# An antibody Fv against ATP synthase subunit delta

The binder covers a strand surface on ATP synthase subunit delta from the Microgenomates group. Valines and leucines form a hydrophobic patch there, bordered by polar and charged residues in the strands, loops and neighbouring helices. All structures and binding effects described here are computed, and none is measured.

Target sequence: MDENKVAPTIIGVVSSVETNEEQRRKIKDKALQIFDLKSADFRFSVDKTLIGGFVLLYKSMVLDLSIKRKLSEMV

Starting design: VH: QVQLVQSGAEVKKPGESVKVSCKASGYTETIYYDHWVRQAPGQGLEWMGWIENFFDDIQYNEKFKGRVTITADKSTSTAYMELSSLRSEDTAVYYCARTADLRQYWGQGTTVTVSS VL: DIQMTQSPSSLSASVGDRVTITCKASQNVGKYLAWYQQKPGKAPKLLISSASSLQSGVPSRFSGSGSGTDFTLTISSLQPEDFATYFCQQSEDNPQTFGQGTKVEIK

Predicted complex (target, then binder):
């Protein structure tokens, strides 16, 4: 039978800069801790407009840990 | 804060289509989900689907499969939901809702009435 | 689809009463459960996310608890502005689904 169409849990990560394997592993570990998960699939992308930090997406939840968001809160 | 403003009320006949808009103004978070939810008169809430702006993830409630299309125009900060082949049971208030950075915003709702 | 069943469907209460509303999921939804308040003619308002996380600007008299399949919304001391309909919603799996609602009325 075909592969399971019910997608596994996917965490999206949008970082402010390109990441290497070590950085991605650290981000993955933090994301799993934040969402209290043992494992998940990840997709990574970059958006330099974040200035610094990263944004996590999980089950229509968005956790914005970017410098851009922090600056927007100061206004 | 983000403010979501929806298009005005619509009266339609069965078999027609309706397209509801949802324009965001104010500070726009970098990454968000725009949901569409409807509520028939005197009834509960029904999730229709979402569009996520960064990875362009679109998900639909299979109940509406083939009849609903969710799109967005980033240049105008506007999301759209189009429902085709309208039936009388599609009479409802249609809401857009945005989730971003643990916050949630709702449009004012758009009444769609389908009658012959 | 995950079915969400609320209890009670309606209740009458007086200002100052402690109100408890329950929500039961047909499958384990972890903590991916939200509570909403809706007044006639208005959009829903998010009160609680992730089962127990109080939204900014929501009075501390509102609290949520539970995980898995059984969840509770509590209003510790009902106020005049709290007379409304309350909905739970799961976001563990698509389609996201809502409970049928609990109408809280003036006694």
């Amino acid at each position: 039978m075909d592969e399971n169409k019910v997608a596994p849990t996917i965490i999206g990560v949008v970082s402010s800069v390109e990441t290497n394997e070590e950085q991605r592993r650290k981000i993955k570990d933090k994301a799993l801790q934040i969402f209290d998960l043992k494992s998940a699939d990840f997709r990574f992308s970059v958006d330099k407009t974040l200035i610094g930090g990263f944004v996590l997406l999980y089950k229509s939840m968005v956790l914005d840990l970017s410098i851009k968001r922090k600056l927007s809160e100061m206004v | 804060q983000v403010q979501l403003v929806q298009s005005g009320a619509e009266v339609k006949k069965p078999g027609e289509s309706v397209k509801v808009s949802c324009k965001a103004s104010g500070y726009t978070e970098t990454i968000y989900y725009d949901h569409w939810v409807r509520q028939a008169p005197g009834q509960g809430l029904e999730w229709m689907g979402w569009i996520e702006n960064f990875f362009d993830d679109i998900q639909y409630n299979e109940k509406f499969k083939g009849r609903v299309t969710i799109t967005a125009d980033k240049s105008t900060s506007t999301a759209y939901m189009e429902l085709s082949s309208l039936r009388s049971e599609d009479t409802a208030v249609y809401y857009c809702a945005r989730t971003a950075d643990l916050r949630q915003y709702w449009g004012q709702g758009t009444t769609v009435t389908v009658s012959s | 689809d995950i079915q969400m069943t609320q209890s009670p469907s309606s209740l009458s209460a007086s200002v100052g009463d402690r109100v408890t509303i329950t929500c039961k999921a047909s499958q384990n939804v972890g903590k991916y459960l939200a509570w909403y308040q809706q007044k006639p003619g208005k959009a829903p308002k998010l009160l609680i996310s992730s089962a127990s996380s109080l939204q900014s600007g929501v009075p501390s008299r509102f609290s949520g608890s539970g995980s898995g399949t059984d969840f509770t919304l509590t209003i510790s001391s009902l106020q005049p502005e709290d007379f409304a309909t309350y909905f739970c919603q799961q976001s563990e799996d698509n389609p996201q689904t809502f409970g049928q609602g609990t109408k809280v009325e003036i006694k």

Numbering is sequential along each chain, with no antibody scheme applied. Each round makes swaps in the reference, the best design so far, which is initially the starting design.

## The strand surface and its borders

Round 1 makes heavy-chain F54H/D101N, and the pair is predicted to strengthen binding greatly. Heavy-chain Phe54 rests against target Val14, Ser45 and Asp47; histidine gives up Asp47 but adds a hydrogen bond to Ser45. Heavy-chain Asn101 keeps the aspartate's hydrogen bonds to the backbone of target Val62 and Asp64. It loses the salt bridge to target Arg69, but also removes a negative charge close to target Glu73.

Elsewhere, heavy-chain Tyr27 gains a hydrogen bond to target Ser72, and heavy-chain Asp57 a salt bridge to target Arg43. Better polar pairing and less repulsion may both contribute, though neither swap is isolated. This design becomes the reference.

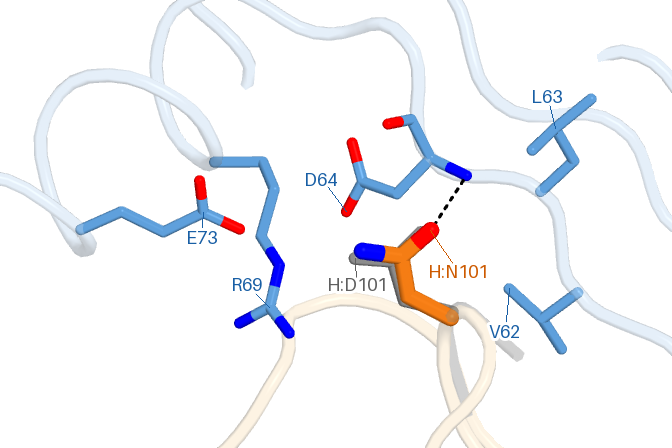
Heavy-chain D101N beside target Asp64, Arg69 and Glu73, with the old side chain gray, the new one orange and the target's residues blue. These views use one predicted model apiece and draw its polar contacts as dashes; some don't hold up in repeat predictions, and the text doesn't count them.

Heavy-chain F55Y, in round 2, is expected to reduce affinity. The phenylalanine lies against target Val14, Arg43, Ser45 and Leu57. Tyrosine trades Val14 for target Gly12 and hydrogen-bonds to Ser45 and the Arg43 backbone. Meanwhile, heavy-chain His54 loses its packing against Ser45, and heavy-chain Asp57 its salt bridge. The new bonds apparently do not repay what they displace, and the reference stands.

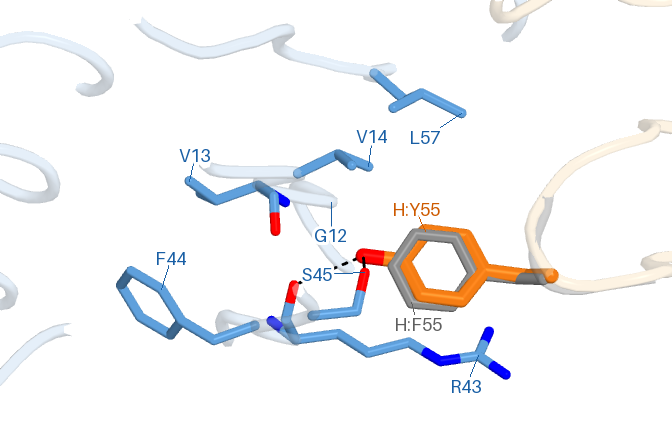
Heavy-chain F55Y among target Gly12, Val14, Arg43, Ser45 and Leu57.

With heavy-chain Y33S/H54M, the round 3 design is predicted to bind far worse. No reliable placement emerges, so the new contacts are unknown. Serine lacks the ring that covers target Leu57, Ser60 and Val62, and methionine is a poor substitute for histidine as a hydrogen-bond partner of target Ser45. Either could be responsible, and both are dropped.

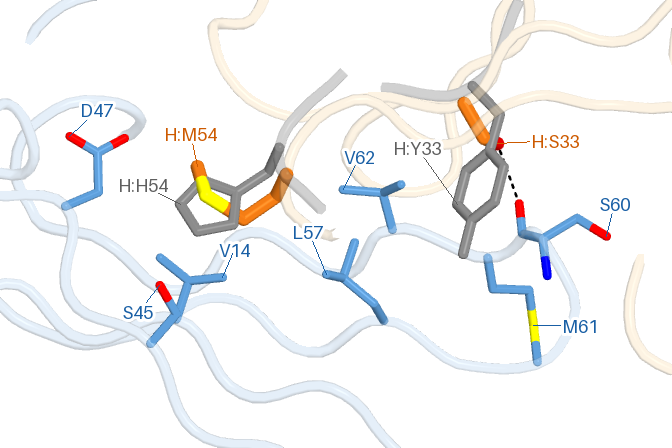
Heavy-chain Y33S/H54M with target Val14, Ser45, Leu57, Ser60 and Val62.

Round 4 tries heavy-chain H54F/R103K, which is expected to hurt badly. The restored phenylalanine touches target Asp47 again but cannot hydrogen-bond to target Ser45. Heavy-chain Arg103 forms a salt bridge with target Glu73, whereas lysine finds no lasting partner despite its equal charge. The two losses cannot be separated, and neither swap is kept.

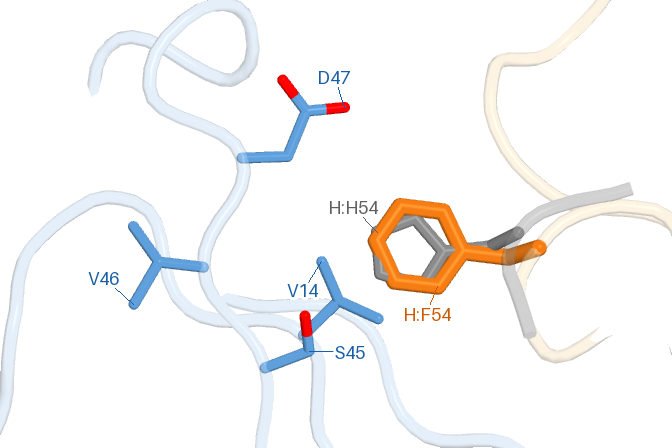
Heavy-chain H54F near target Val14, Ser45 and Asp47.

In round 5, heavy-chain F55E/A100M is predicted to weaken binding sharply, and the complex cannot be modelled with confidence. Glutamate puts a charge where a ring meets target Val14 and Leu57, while methionine adds bulk where alanine only grazes target Val62. Burying that charge could be costly, but the cause remains uncertain. The reference is unchanged.

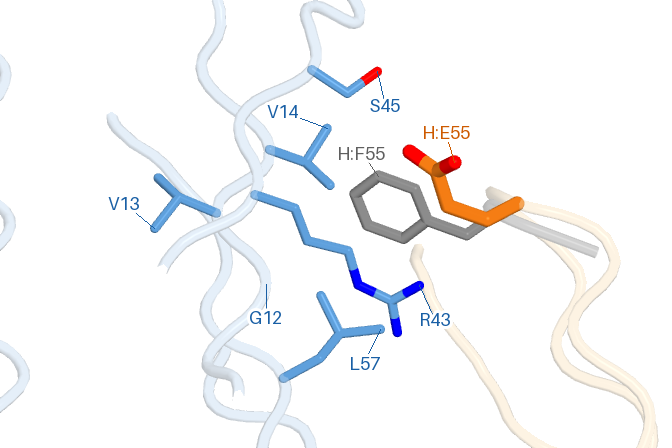
Heavy-chain F55E, laid onto the earlier design's pose, beside target Val14, Arg43, Ser45 and Leu57.

Round 6, heavy-chain A100F alone, is expected to hurt. The ring makes no more than the alanine's glancing contact with target Val62, and heavy-chain Thr30 loses both its packing on target Leu50 and its hydrogen bond to target Lys68. The extra bulk may shift neighbouring loops without adding useful contact. Alanine stays.

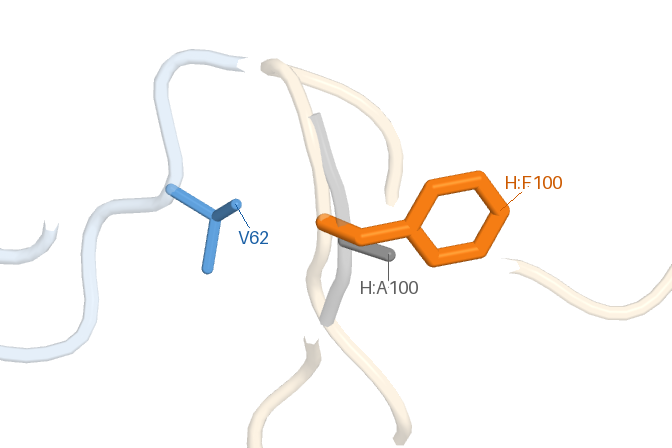
Heavy-chain A100F next to target Val62.

## The loop and helix at the rim

Light-chain S91P in round 7 is predicted to leave binding about the same. Serine brushes target Lys59, and proline brushes both Lys59 and Ser60. Heavy-chain Tyr33 gains a hydrogen bond to the Lys59 backbone, and packing against that lysine passes from light-chain Tyr32 to light-chain Glu92. These small exchanges seem to cancel, and the swap is not carried forward.

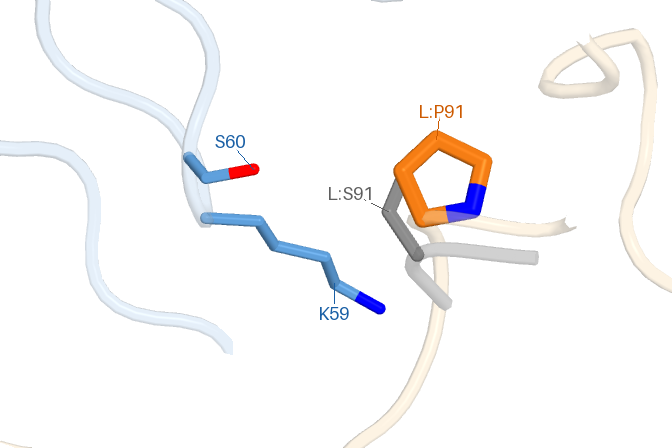
Light-chain S91P beside target Lys59 and Ser60.

Round 8 introduces heavy-chain Y27R, which is expected to enhance affinity. Tyrosine leans on target Ser72 and hydrogen-bonds to it, while arginine bonds to its backbone instead. A positive charge may suit the neighbourhood of target Glu73, but no salt bridge appears, and the contacts do not clearly explain the gain. The swap enters the reference.

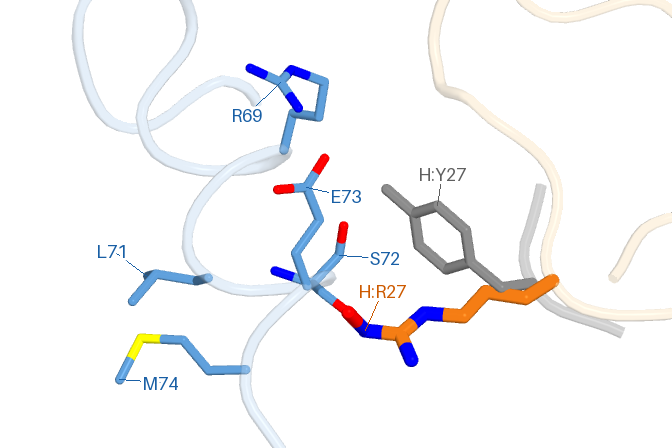
Heavy-chain Y27R near target Arg69, Ser72 and Glu73.

## The hydrophobic patch and its neighbours

Heavy-chain I31P, in round 9, is expected to reduce affinity greatly. Proline meets target Val14, Val55 and Leu57, as isoleucine does, and heavy-chain Leu102 gains a backbone hydrogen bond with target Val62. However, heavy-chain Thr30 again loses target Leu50 and Lys68. Proline restricts the backbone and may pull its neighbour out of place, so isoleucine is retained.

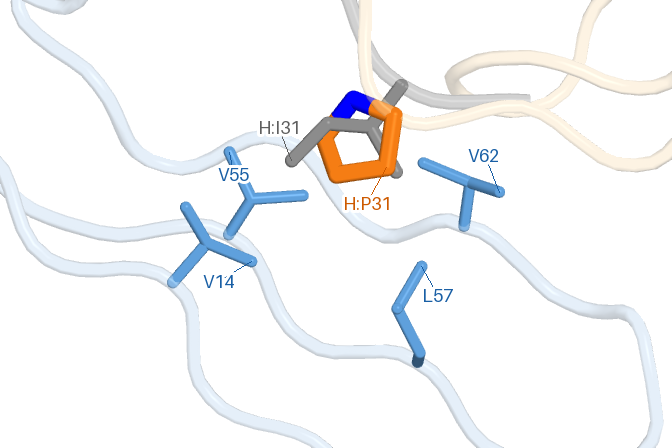
Heavy-chain I31P against target Val14, Val55, Leu57 and Val62.

Round 10 combines heavy-chain E52Q with light-chain Y32L and is predicted to bind better. Glutamine keeps the glutamate's contact with target Leu57, without the charge. Leucine keeps the tyrosine's contacts with target Lys59 and Met61 but no longer reaches target Tyr58. Heavy-chain Phe55 also loses a contact with target Gly12. This round alone cannot divide the credit, and both swaps join the reference.

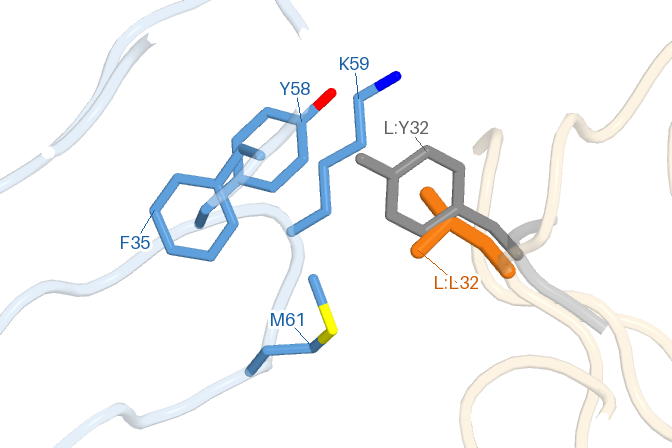
Light-chain Y32L with target Phe35, Tyr58, Lys59 and Met61.

For round 11, heavy-chain T30R/H54P is predicted to weaken binding severely. Arginine forms a salt bridge with target Asp47 but abandons the threonine's partners, target Leu50 and Lys68. Proline keeps target Val14 and loses Ser45. Heavy-chain Phe55 also leaves target Leu57 for Gly12 and Phe44. The new salt bridge seems a poor return for these combined losses, and the pair is discarded.

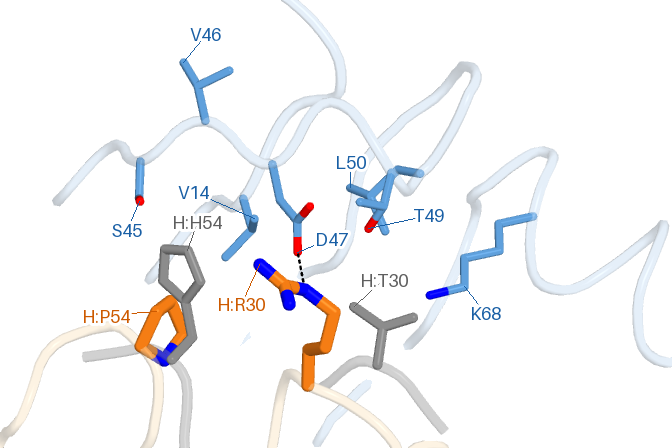
Heavy-chain T30R/H54P among target Val14, Ser45, Asp47, Leu50 and Lys68.

Round 12 tests heavy-chain H54I, a swap expected to hurt. Isoleucine still touches target Val14 but neither packs against Ser45 nor bonds to it. Heavy-chain Phe55 picks up target Gly12 and Phe44, while heavy-chain Thr30 loses target Leu50 and Lys68. Histidine stays, and probably contributes both through its hydrogen bond and by positioning the residues around it.

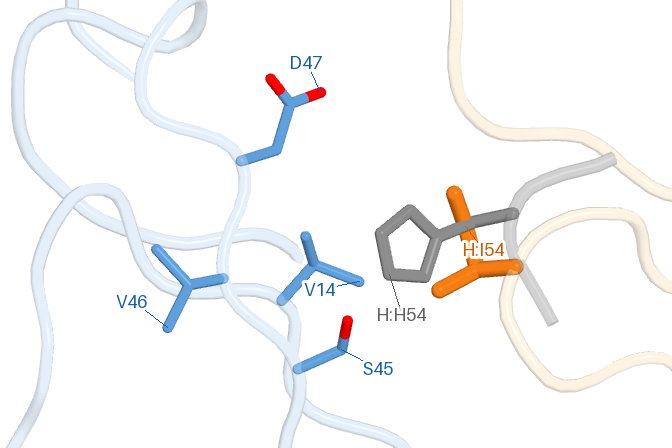
Heavy-chain H54I beside target Val14, Ser45 and Asp47.

Heavy-chain F55D with light-chain E92D, in round 13, is expected to reduce affinity. Light-chain Asp92 preserves the backbone hydrogen bond and salt bridge to target Lys59. Heavy-chain Asp55, unlike the ring it replaces, has no persistent contact. Heavy-chain Tyr33 and Gln52 also lose target Leu57, and heavy-chain His54 its packing on target Ser45. The contacts point toward the missing ring, though the swaps are not tested apart. Neither is adopted.

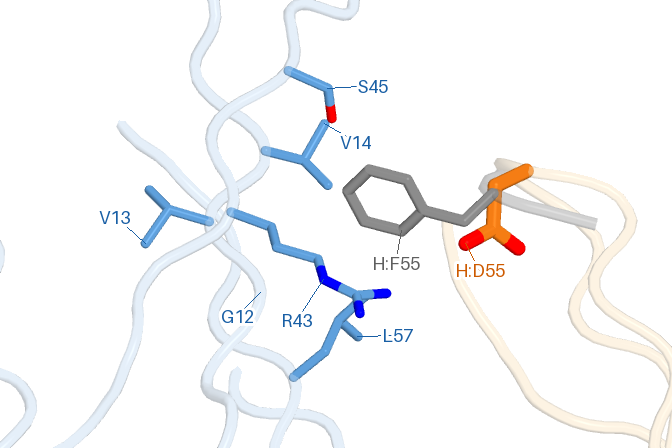
Heavy-chain F55D with target Val14, Arg43, Ser45 and Leu57.

In round 14, heavy-chain Y33T is predicted to bind much worse. Threonine touches target Ser60 and gains a hydrogen bond to its backbone, but lacks the tyrosine's contacts with target Leu57 and Val62. Covering those hydrophobic side chains appears to matter more than the added bond, which also fits round 3. Tyrosine remains.

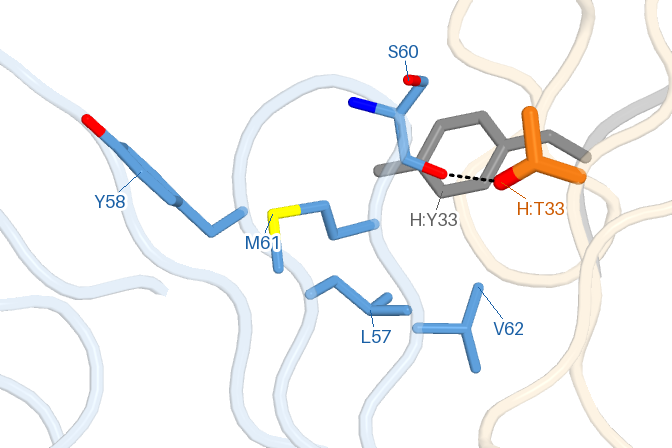
Heavy-chain Y33T near target Leu57, Ser60 and Val62.

Round 15 makes heavy-chain Q52E, and predicted affinity is essentially unchanged. Both side chains lie against target Leu57, so the charge seems to matter little, and the reference keeps glutamine. This reversal suggests that light-chain Y32L supplies most of the gain in round 10. Leucine may fit better beside target Met61, although no new contact shows this.

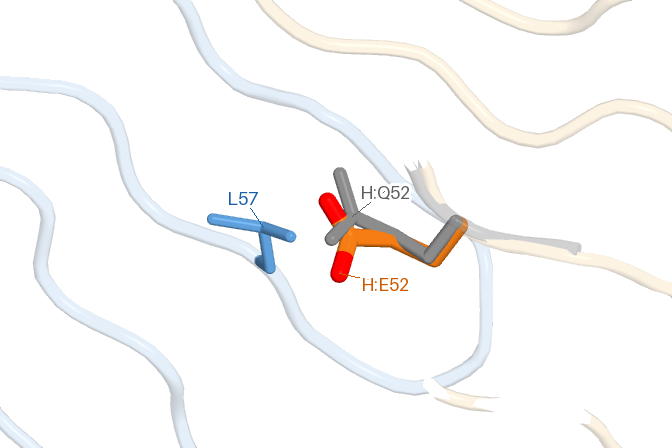
Heavy-chain Q52E against target Leu57.

## The whole interface

The best design is that of round 10, carrying heavy-chain Y27R/E52Q/F54H/D101N and light-chain Y32L. It is predicted to bind far better than the starting design, with a confidently modelled interface.

Final design: VH: QVQLVQSGAEVKKPGESVKVSCKASGRTETIYYDHWVRQAPGQGLEWMGWIQNHFDDIQYNEKFKGRVTITADKSTSTAYMELSSLRSEDTAVYYCARTANLRQYWGQGTTVTVSS VL: DIQMTQSPSSLSASVGDRVTITCKASQNVGKLLAWYQQKPGKAPKLLISSASSLQSGVPSRFSGSGSGTDFTLTISSLQPEDFATYFCQQSEDNPQTFGQGTKVEIK

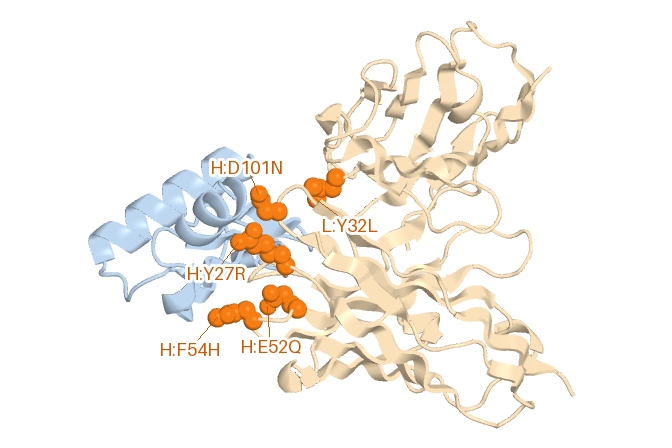
The final complex, with the target pale blue, the binder pale orange and the side chains that differ from the start as orange spheres.

The predictions favor hydrophobic cover over target Val14, Val55, Leu57 and Val62, supplied by heavy-chain Ile31 and the rings of heavy-chain Tyr33 and Phe55. Around it they favor well-placed polar groups: heavy-chain His54 at target Ser45, heavy-chain Thr30 at target Lys68, and acidic heavy-chain Asp57 and light-chain Glu92 at target Arg43 and Lys59, respectively. Heavy-chain Arg27 and light-chain Leu32 are preferred to the original tyrosines. Neutral heavy-chain Asn101 also belongs to the favored design, though its own share is untested.

The predictions disfavor designs that replace the central rings with small or acidic side chains, add a hydroxyl to heavy-chain Phe55, put proline at heavy-chain position 31 or add bulk at heavy-chain position 100. A new hydrogen bond or salt bridge is not expected to help when it disrupts packing on the hydrophobic patch.